The target is kinase-associated lipoprotein B from Exiguobacterium.

Target sequence: MNYIRFTYKTGKYFGRLFAERPQGLVVEVLAVEKHPTQGDLHQPNQVDVPLFHIRTALHQHEKITVSPSVVYAYDGEIPAYPDSLRQAFEKDVERLQNKNPQEDAFVRKCLENYKELETIYAKRWA

Starting nanobody, numbered sequentially rather than by an antibody scheme: QVQLVESGGALVQPGGSLRLSCAASGFDVIFANMRWYRQAPGKEREWVAGISGVLATIKYEDSVKGRFTISRDDARNTVYLQMNSLKPEDTAVYYCAKKSYDPSVEYGLYWGQGTQVTVSS

In silico complex, binder last:
Amino acid sequence: MNYIRFTYKTGKYFGRLFAERPQGLVVEVLAVEKHPTQGDLHQPNQVDVPLFHIRTALHQHEKITVSPSVVYAYDGEIPAYPDSLRQAFEKDVERLQNKNPQEDAFVRKCLENYKELETIYAKRWA
Amino acid sequence: QVQLVESGGALVQPGGSLRLSCAASGFDVIFANMRWYRQAPGKEREWVAGISGVLATIKYEDSVKGRFTISRDDARNTVYLQMNSLKPEDTAVYYCAKKSYDPSVEYGLYWGQGTQVTVSS
């Protein structure tokens, strides 16, 4: 069994199939491919929401159940989890800065979340 | 558009000090992985120091630890390299760099044009 890619709450991950159950596939997180989008999952890209969530990436070796429809085989190399998290974080920050934060309130709120996220992640990617 | 402009390079005597500046535009230095490199005549460009992220995580190459200090002024969007106890072997062109994940950016780094530091009697 090779690796898989899967999506969970807007984040994208490299992982491994852990188990098959009637409710779906149990997958194990090995690395972060794309950091989750900030804010309300049900009101994407919106600032004017009751709670603008700080949304963290899954931990290494975390196991979750997902629909088979978001799971794909992956036949490549996987970066080490700490490096993958830092890269996903920094890549998303660069993307947000390119969107002109001075003119986009959503982008500014996301960048504020990333300030706190850097503190949360400091030990994970050390 | 990312732009980096170094300044402050000069001729100094051994034991002297200089402060280099890197004025950045097109992005906020507070979020960036910012680095100083140097290239001595006939040698490859080498990393000297870095400062990155909101936490301002700082790292130095071993030969400059205790002599060089990297810092930044987030309000002026500028990175500094304070160089003390300068030695002839510190003679080089000093470059400011920004890490990028854009695949079109050669070697994943944006570069400034450099500033010459010469340590000589």

All structures and binding changes here are computed predictions, not lab measurements.

## Step 1: F31T+Y101K

For F31T+Y101K, the predicted outcome is a large loss of affinity. In the starting binder, F31 in CDR1 rests against target V93, Q97, L111 and K115. Y101 in CDR3 lies across target Q87, E90 and K91, with a hydrogen bond to E90 and a backbone hydrogen bond to E94.

The variant cannot be placed reliably on the target. Removing both rings probably costs too much packing, though their shares can't be separated. The starting design remains the baseline, the best design so far.

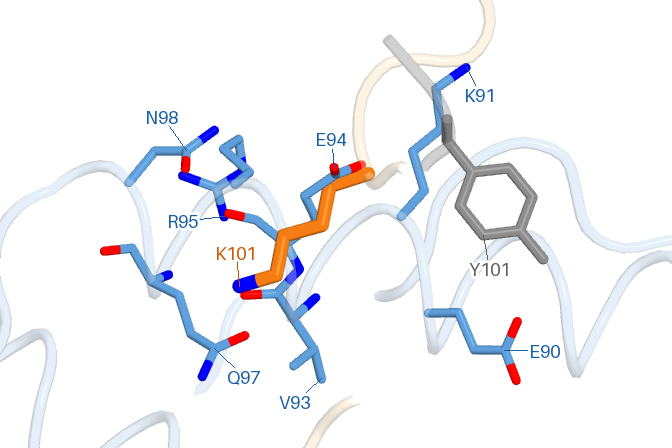
Y101K overlaid on the baseline pose near target E90, K91 and E94, with the old side chain gray, the new one orange and target residues blue. The close-ups each come from a single predicted structure, whose polar contacts are dashed; the text follows the consensus of the predictions, so the two can differ.

## Step 2: D28Y+K98H

With D28Y+K98H, predicted binding goes down sharply. Binder D28 only grazes target Q97, but K98 in CDR3 forms a salt bridge with target E94. Histidine is shorter than lysine and mostly uncharged at neutral pH, so a broken bridge is the natural suspect. There is no dependable pose to confirm that, and neither replacement is kept.

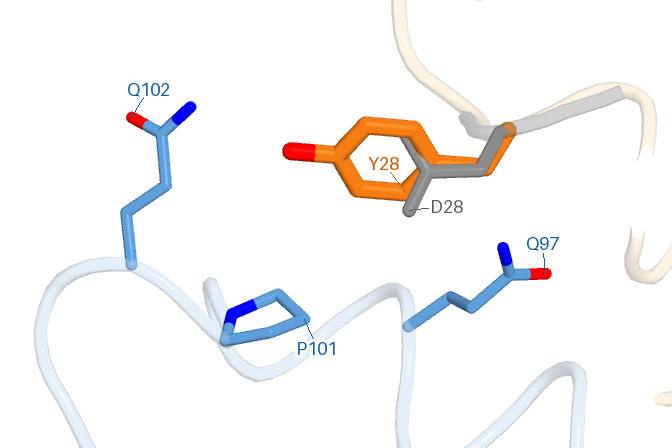
D28Y overlaid on the baseline pose, beside target Q97, P101 and Q102.

## Step 3: D28E+F31L

If you make D28E+F31L in this binder, predicted binding to the target goes up. Glutamate reaches one carbon farther than aspartate, and where D28 brushes target Q97, E28 makes a salt bridge with target K115. Binder L31 keeps the phenylalanine's packing against target V93, L111 and K115, giving up Q97.

The new charge pair may explain the gain, and position 31 evidently manages without a ring. Both replacements enter the baseline.

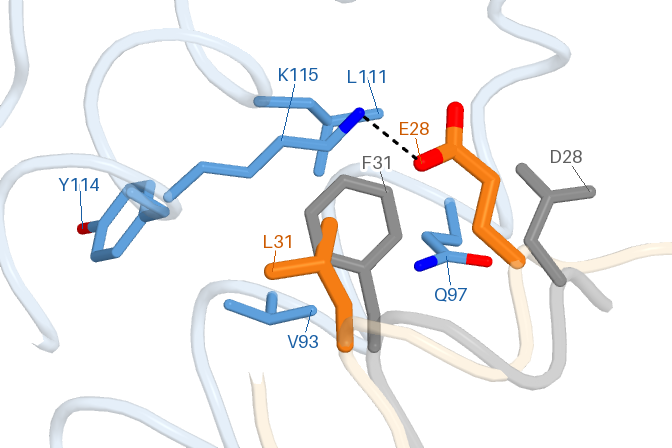
D28E+F31L with target V93, Q97, L111, Y114 and K115.

## Step 4: G26D+F27M

The predicted outcome for G26D+F27M is a loss of affinity. Both CDR1 positions sit at the rim, just within reach of target Q97. M27 keeps that faint touch, while D26 finds no lasting partner. Such small contact changes don't explain the drop, although the loop's shape may depend on glycine's flexibility or phenylalanine's bulk. The baseline stays.

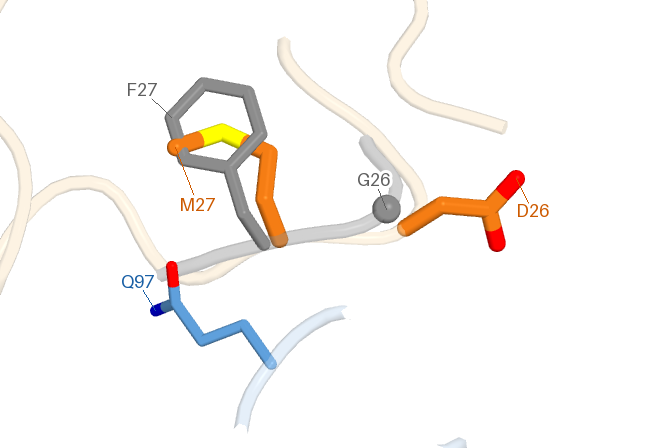
G26D+F27M next to target Q97.

## Step 5: V54Q+S100N

With V54Q+S100N, modelled binding falls a long way. In the baseline, V54 in CDR2 leans on target K115 and makes a backbone hydrogen bond to target E118, while S100 in CDR3 hydrogen-bonds to target E94. The variant has no convincing docked arrangement and is dropped. Asparagine can also donate a hydrogen bond, but it may not fit where serine's small hydroxyl does.

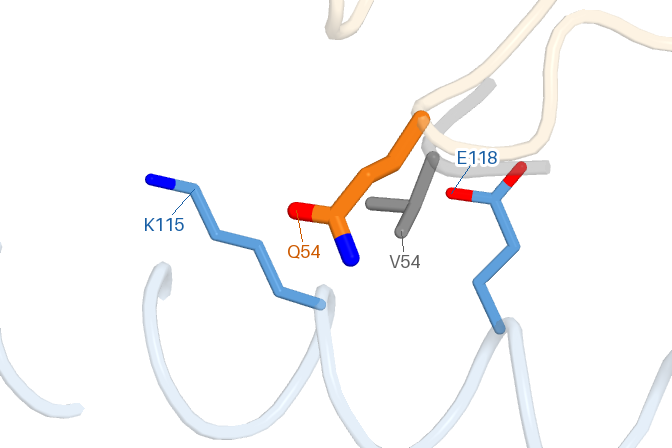
V54Q with target K115 and E118.

## Step 6: I30E+V54H

Make I30E+V54H, and binding is predicted to rise. Binder I30 hardly reaches target K115, whereas E30 forms a salt bridge with it. Binder E28 loses its own bridge to K115, so the lysine effectively changes partners. H54 does what valine does, packing against K115 and holding the backbone hydrogen bond to target E118.

Position 30 may be a better place for an acid facing this lysine, or histidine may fit more snugly. The pair is carried forward as the new baseline.

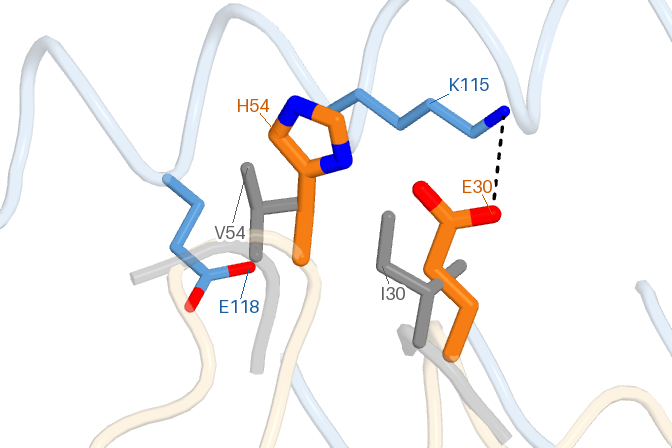
I30E+V54H with target K115 and E118.

## Step 7: F27R+L31Y

For F27R+L31Y, the prediction is a large loss of affinity. Binder F27 only skims target Q97, but L31 in this baseline nestles against target Q97, L111 and K115. Tyrosine brings bulk and a polar hydroxyl to that partly greasy patch, and arginine adds positive charge to a loop that faces a lysine. Either could hurt, and no trustworthy pose emerges to settle it. Both are set aside.

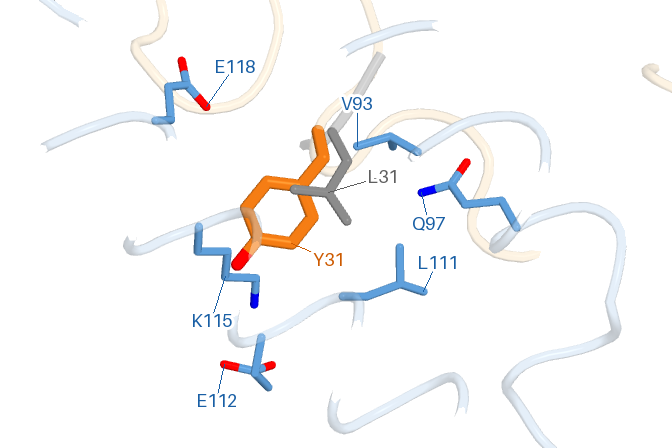
L31Y overlaid on the baseline pose, among target V93, Q97, L111 and K115.

## Step 8: G53S+Y101H

With G53S+Y101H, computed binding drops steeply. G53 in CDR2 makes only glancing contact with target E118, while binder Y101 spreads over target Q87, E90 and K91. Histidine keeps a ring, but a smaller one that probably can't reproduce tyrosine's hydrogen bond to target E90. The variant's placement is too uncertain to check this, and the baseline holds.

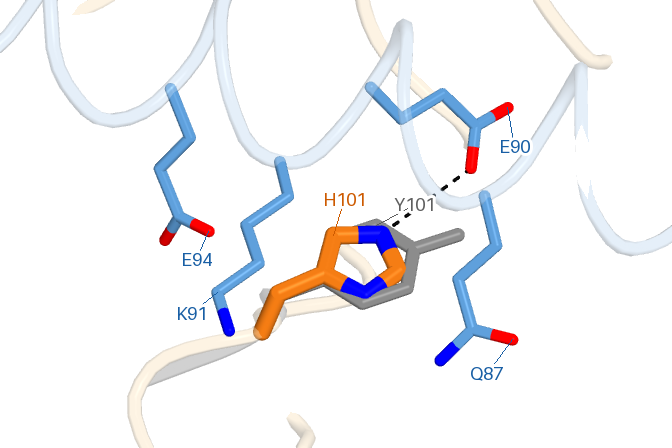
Y101H with target Q87, E90, K91 and E94.

## Step 9: S100N+Y101W

If you make S100N+Y101W, expected binding goes far down. These CDR3 neighbours both hydrogen-bond to target E94, Y101 by a backbone bond, and with both enlarged the binder finds no clear seat. Tryptophan offers plenty of aromatic surface, but it has a different shape and no hydroxyl for target E90. S100N could also account for the loss, and neither is kept.

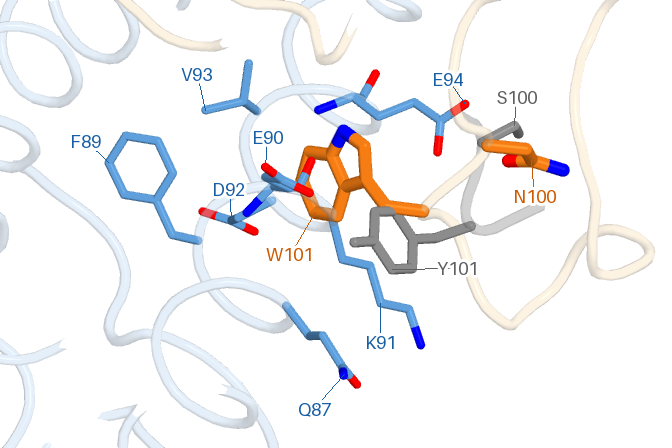
S100N+Y101W overlaid on the baseline pose, near target Q87, E90, K91 and E94.

## Step 10: H54R+Y101P

The predicted result of H54R+Y101P is a major loss of affinity. Binder H54 sits against target K115, so arginine there could bring like charges together. Proline at 101 removes the ring that covers the target helix, and it restricts the backbone at the site of a hydrogen bond to target E94. Both explanations are inferences, since the complex is not modelled with confidence. The baseline is unchanged.

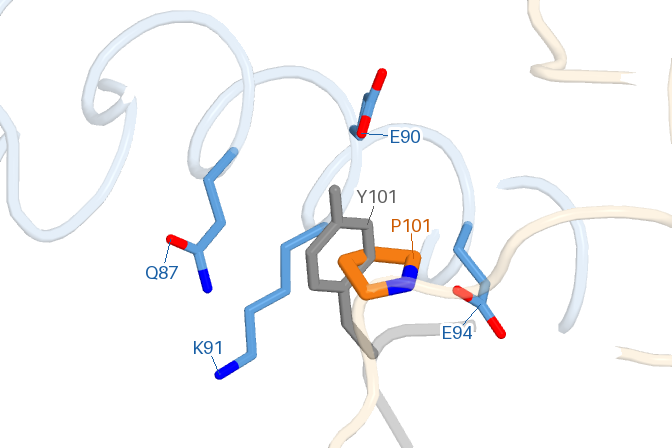
Y101P with target Q87, E90, K91 and E94.

## Step 11: F27L+Y101R

With F27L+Y101R, predicted binding falls heavily. Binder F27 has little contact to lose, just a brush with target Q97, so suspicion rests more on Y101R. Arginine might seem a good partner for target E90 and E94, but target K91 is also close, and a flexible charged chain is unlikely to pack like tyrosine. No reliable pose appears, and the pair is discarded.

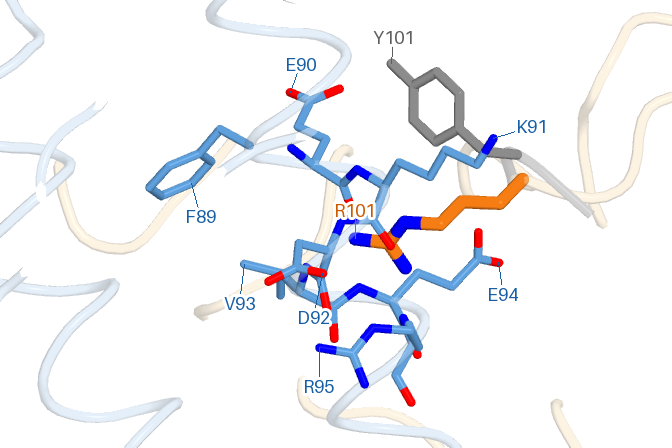
Y101R overlaid on the baseline pose, near target E90, K91 and E94.

## Step 12: F27T+S100N

Put F27T+S100N into the binder, and modelled binding goes down by a wide margin. This time the new contacts are visible. T27 gains a hydrogen bond to target Q97, which phenylalanine only grazes. N100 loses serine's hydrogen bond to target E94 and scarcely meets that residue.

A new bond at the rim apparently can't make up for one lost in CDR3, though removing the F27 ring may also matter. Every pairing that includes S100N has fared badly, and the baseline keeps its serine and phenylalanine.

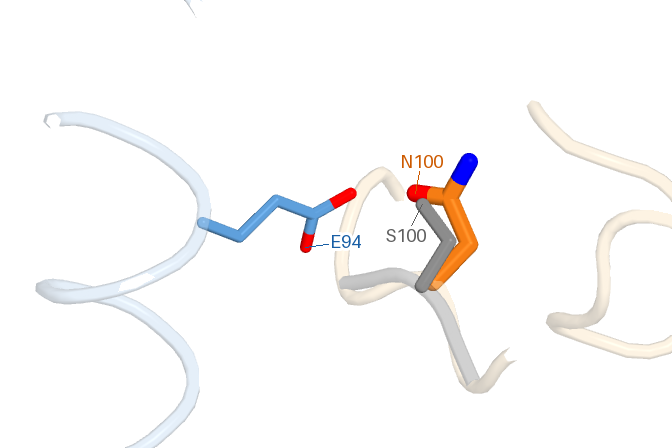
S100N beside target E94.

## Step 13: N33S+G53L

For N33S+G53L, the predicted outcome is lower affinity. Binder S33 preserves asparagine's hydrogen bond to target E90. L53, replacing a glycine that hardly meets target E118, presses against target R86, F89, E90, E118 and W125.

The binder also shifts. Its E30 loses the salt bridge to target K115 and ends up near the like-charged E118. Binder E28 takes over K115 but gives up a backbone hydrogen bond to target Q97, and binder L31 trades target L111 for F89. The leucine's extra packing seems to come at the expense of CDR1's fit, and the baseline stays.

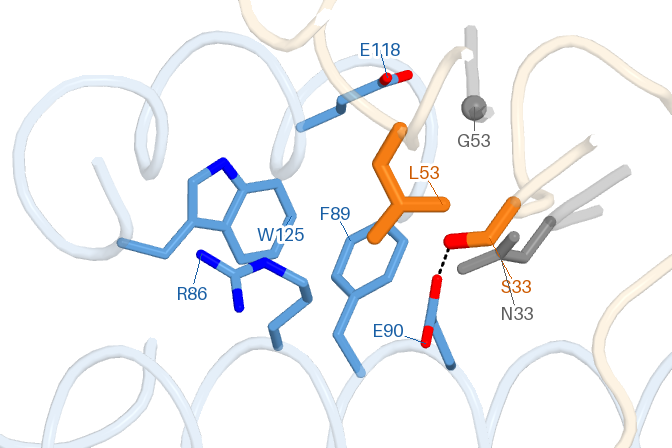
N33S+G53L with target R86, F89, E90, E118 and W125.

## Step 14: G53S+S100I

With G53S+S100I, computed binding is much weaker. Isoleucine has no hydroxyl to continue the hydrogen bond from binder S100 to target E94, and it would put a branched hydrocarbon beside that charge. Serine at 53 may also crowd the approach to target E118. The variant settles into no credible pose and is not kept.

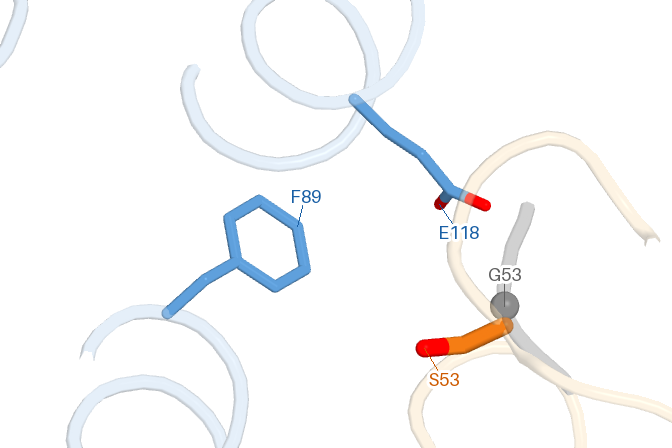
G53S overlaid on the baseline pose, near target F89 and E118.

## Step 15: E28D+H54V

If you make E28D+H54V, restoring two starting residues, predicted binding goes down. V54 matches histidine's contacts with target K115 and E118. The visible losses are in CDR1: D28 lacks the backbone hydrogen bond that E28 makes to target Q97, and binder L31 comes away from target L111. That hints that glutamate helps seat the loop, although the pair doesn't isolate it. E28 and H54 stay in the baseline.

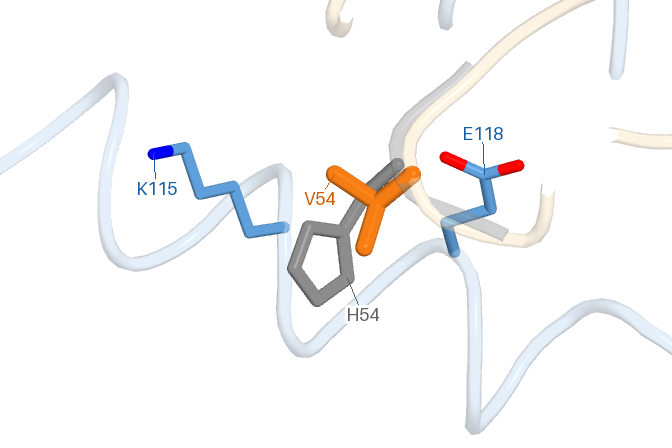
H54V with target K115 and E118.

## Step 16: H54Q+Y101R

The prediction for H54Q+Y101R is a large loss of affinity. The replacements remove the histidine lying against target K115 and the tyrosine covering target Q87, E90 and K91, leaving no well-defined complex. Y101R has now fared badly with two different companions, which points toward the missing tyrosine without clearing glutamine. The baseline holds.

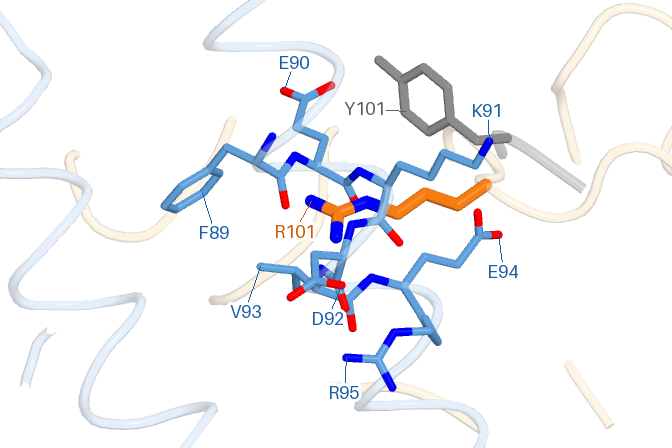
Y101R overlaid on the baseline pose, alongside target E90, K91, E94 and R95.

## Step 17: E30Y+L31I

With E30Y+L31I, predicted binding goes up. Binder Y30 exchanges the salt bridge with target K115 for packing against it, which suits lysine's long hydrocarbon stem. At binder position 31, contact moves from target Q97, L111 and K115 to V93 and Y114, plausible partners for a branched hydrophobic side chain. Meanwhile, binder E28 gains a salt bridge with target R108.

CDR1 thus has new packing and still holds a charge pair, which together may explain the gain. Both replacements are kept.

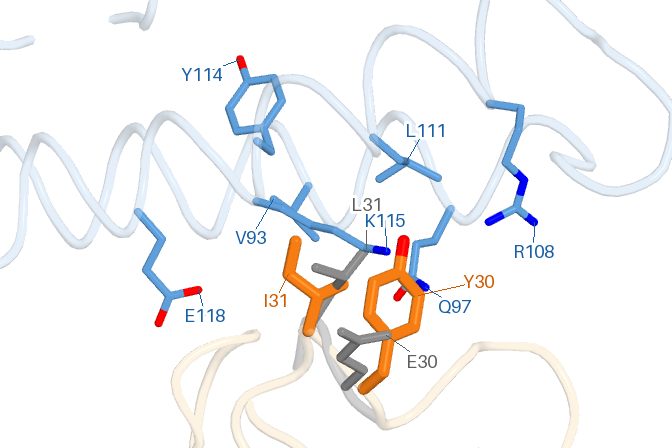
E30Y+L31I with target V93, R108, Y114 and K115.

## What this target wants

The best design carries D28E+I30Y+F31I+V54H relative to the start. Its predicted binding is far better, though the modelled interface is only moderately confident.

Final sequence: QVQLVESGGALVQPGGSLRLSCAASGFEVYIANMRWYRQAPGKEREWVAGISGHLATIKYEDSVKGRFTISRDDARNTVYLQMNSLKPEDTAVYYCAKKSYDPSVEYGLYWGQGTQVTVSS

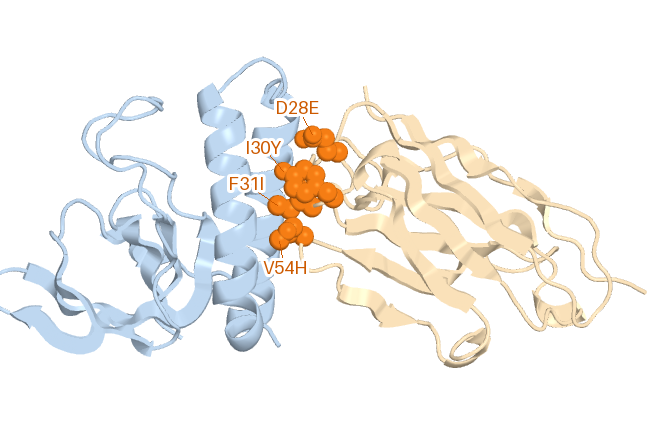
The whole final complex, with the target pale blue, the binder pale orange and the side chains that differ from the start as orange spheres.

The predictions favor a CDR3 that holds the helix around target E90 and E94. That means lysine at binder position 98 for the salt bridge, a small serine at 100 for the hydrogen bond, and tyrosine at 101 for both packing and polar contacts. Every variant that changes one of these does far worse, though always with two replacements at once. Binder N33 adds another hydrogen bond to target E90.

There is more room to adjust CDR1 and CDR2. The favored combination has glutamate at 28 reaching target R108, tyrosine at 30 against target K115, and an aliphatic side chain at 31 against target V93 and Y114. Binder H54 also leans on K115, and both it and L55 make backbone hydrogen bonds to target E118.

The predictions argue against disturbing the CDR3 trio and, more tentatively, against hydroxyl-bearing side chains at 31, bulk at 53, or replacing binder G26 and F27. Added contacts seem to help only when the rest of the interface can stay in place.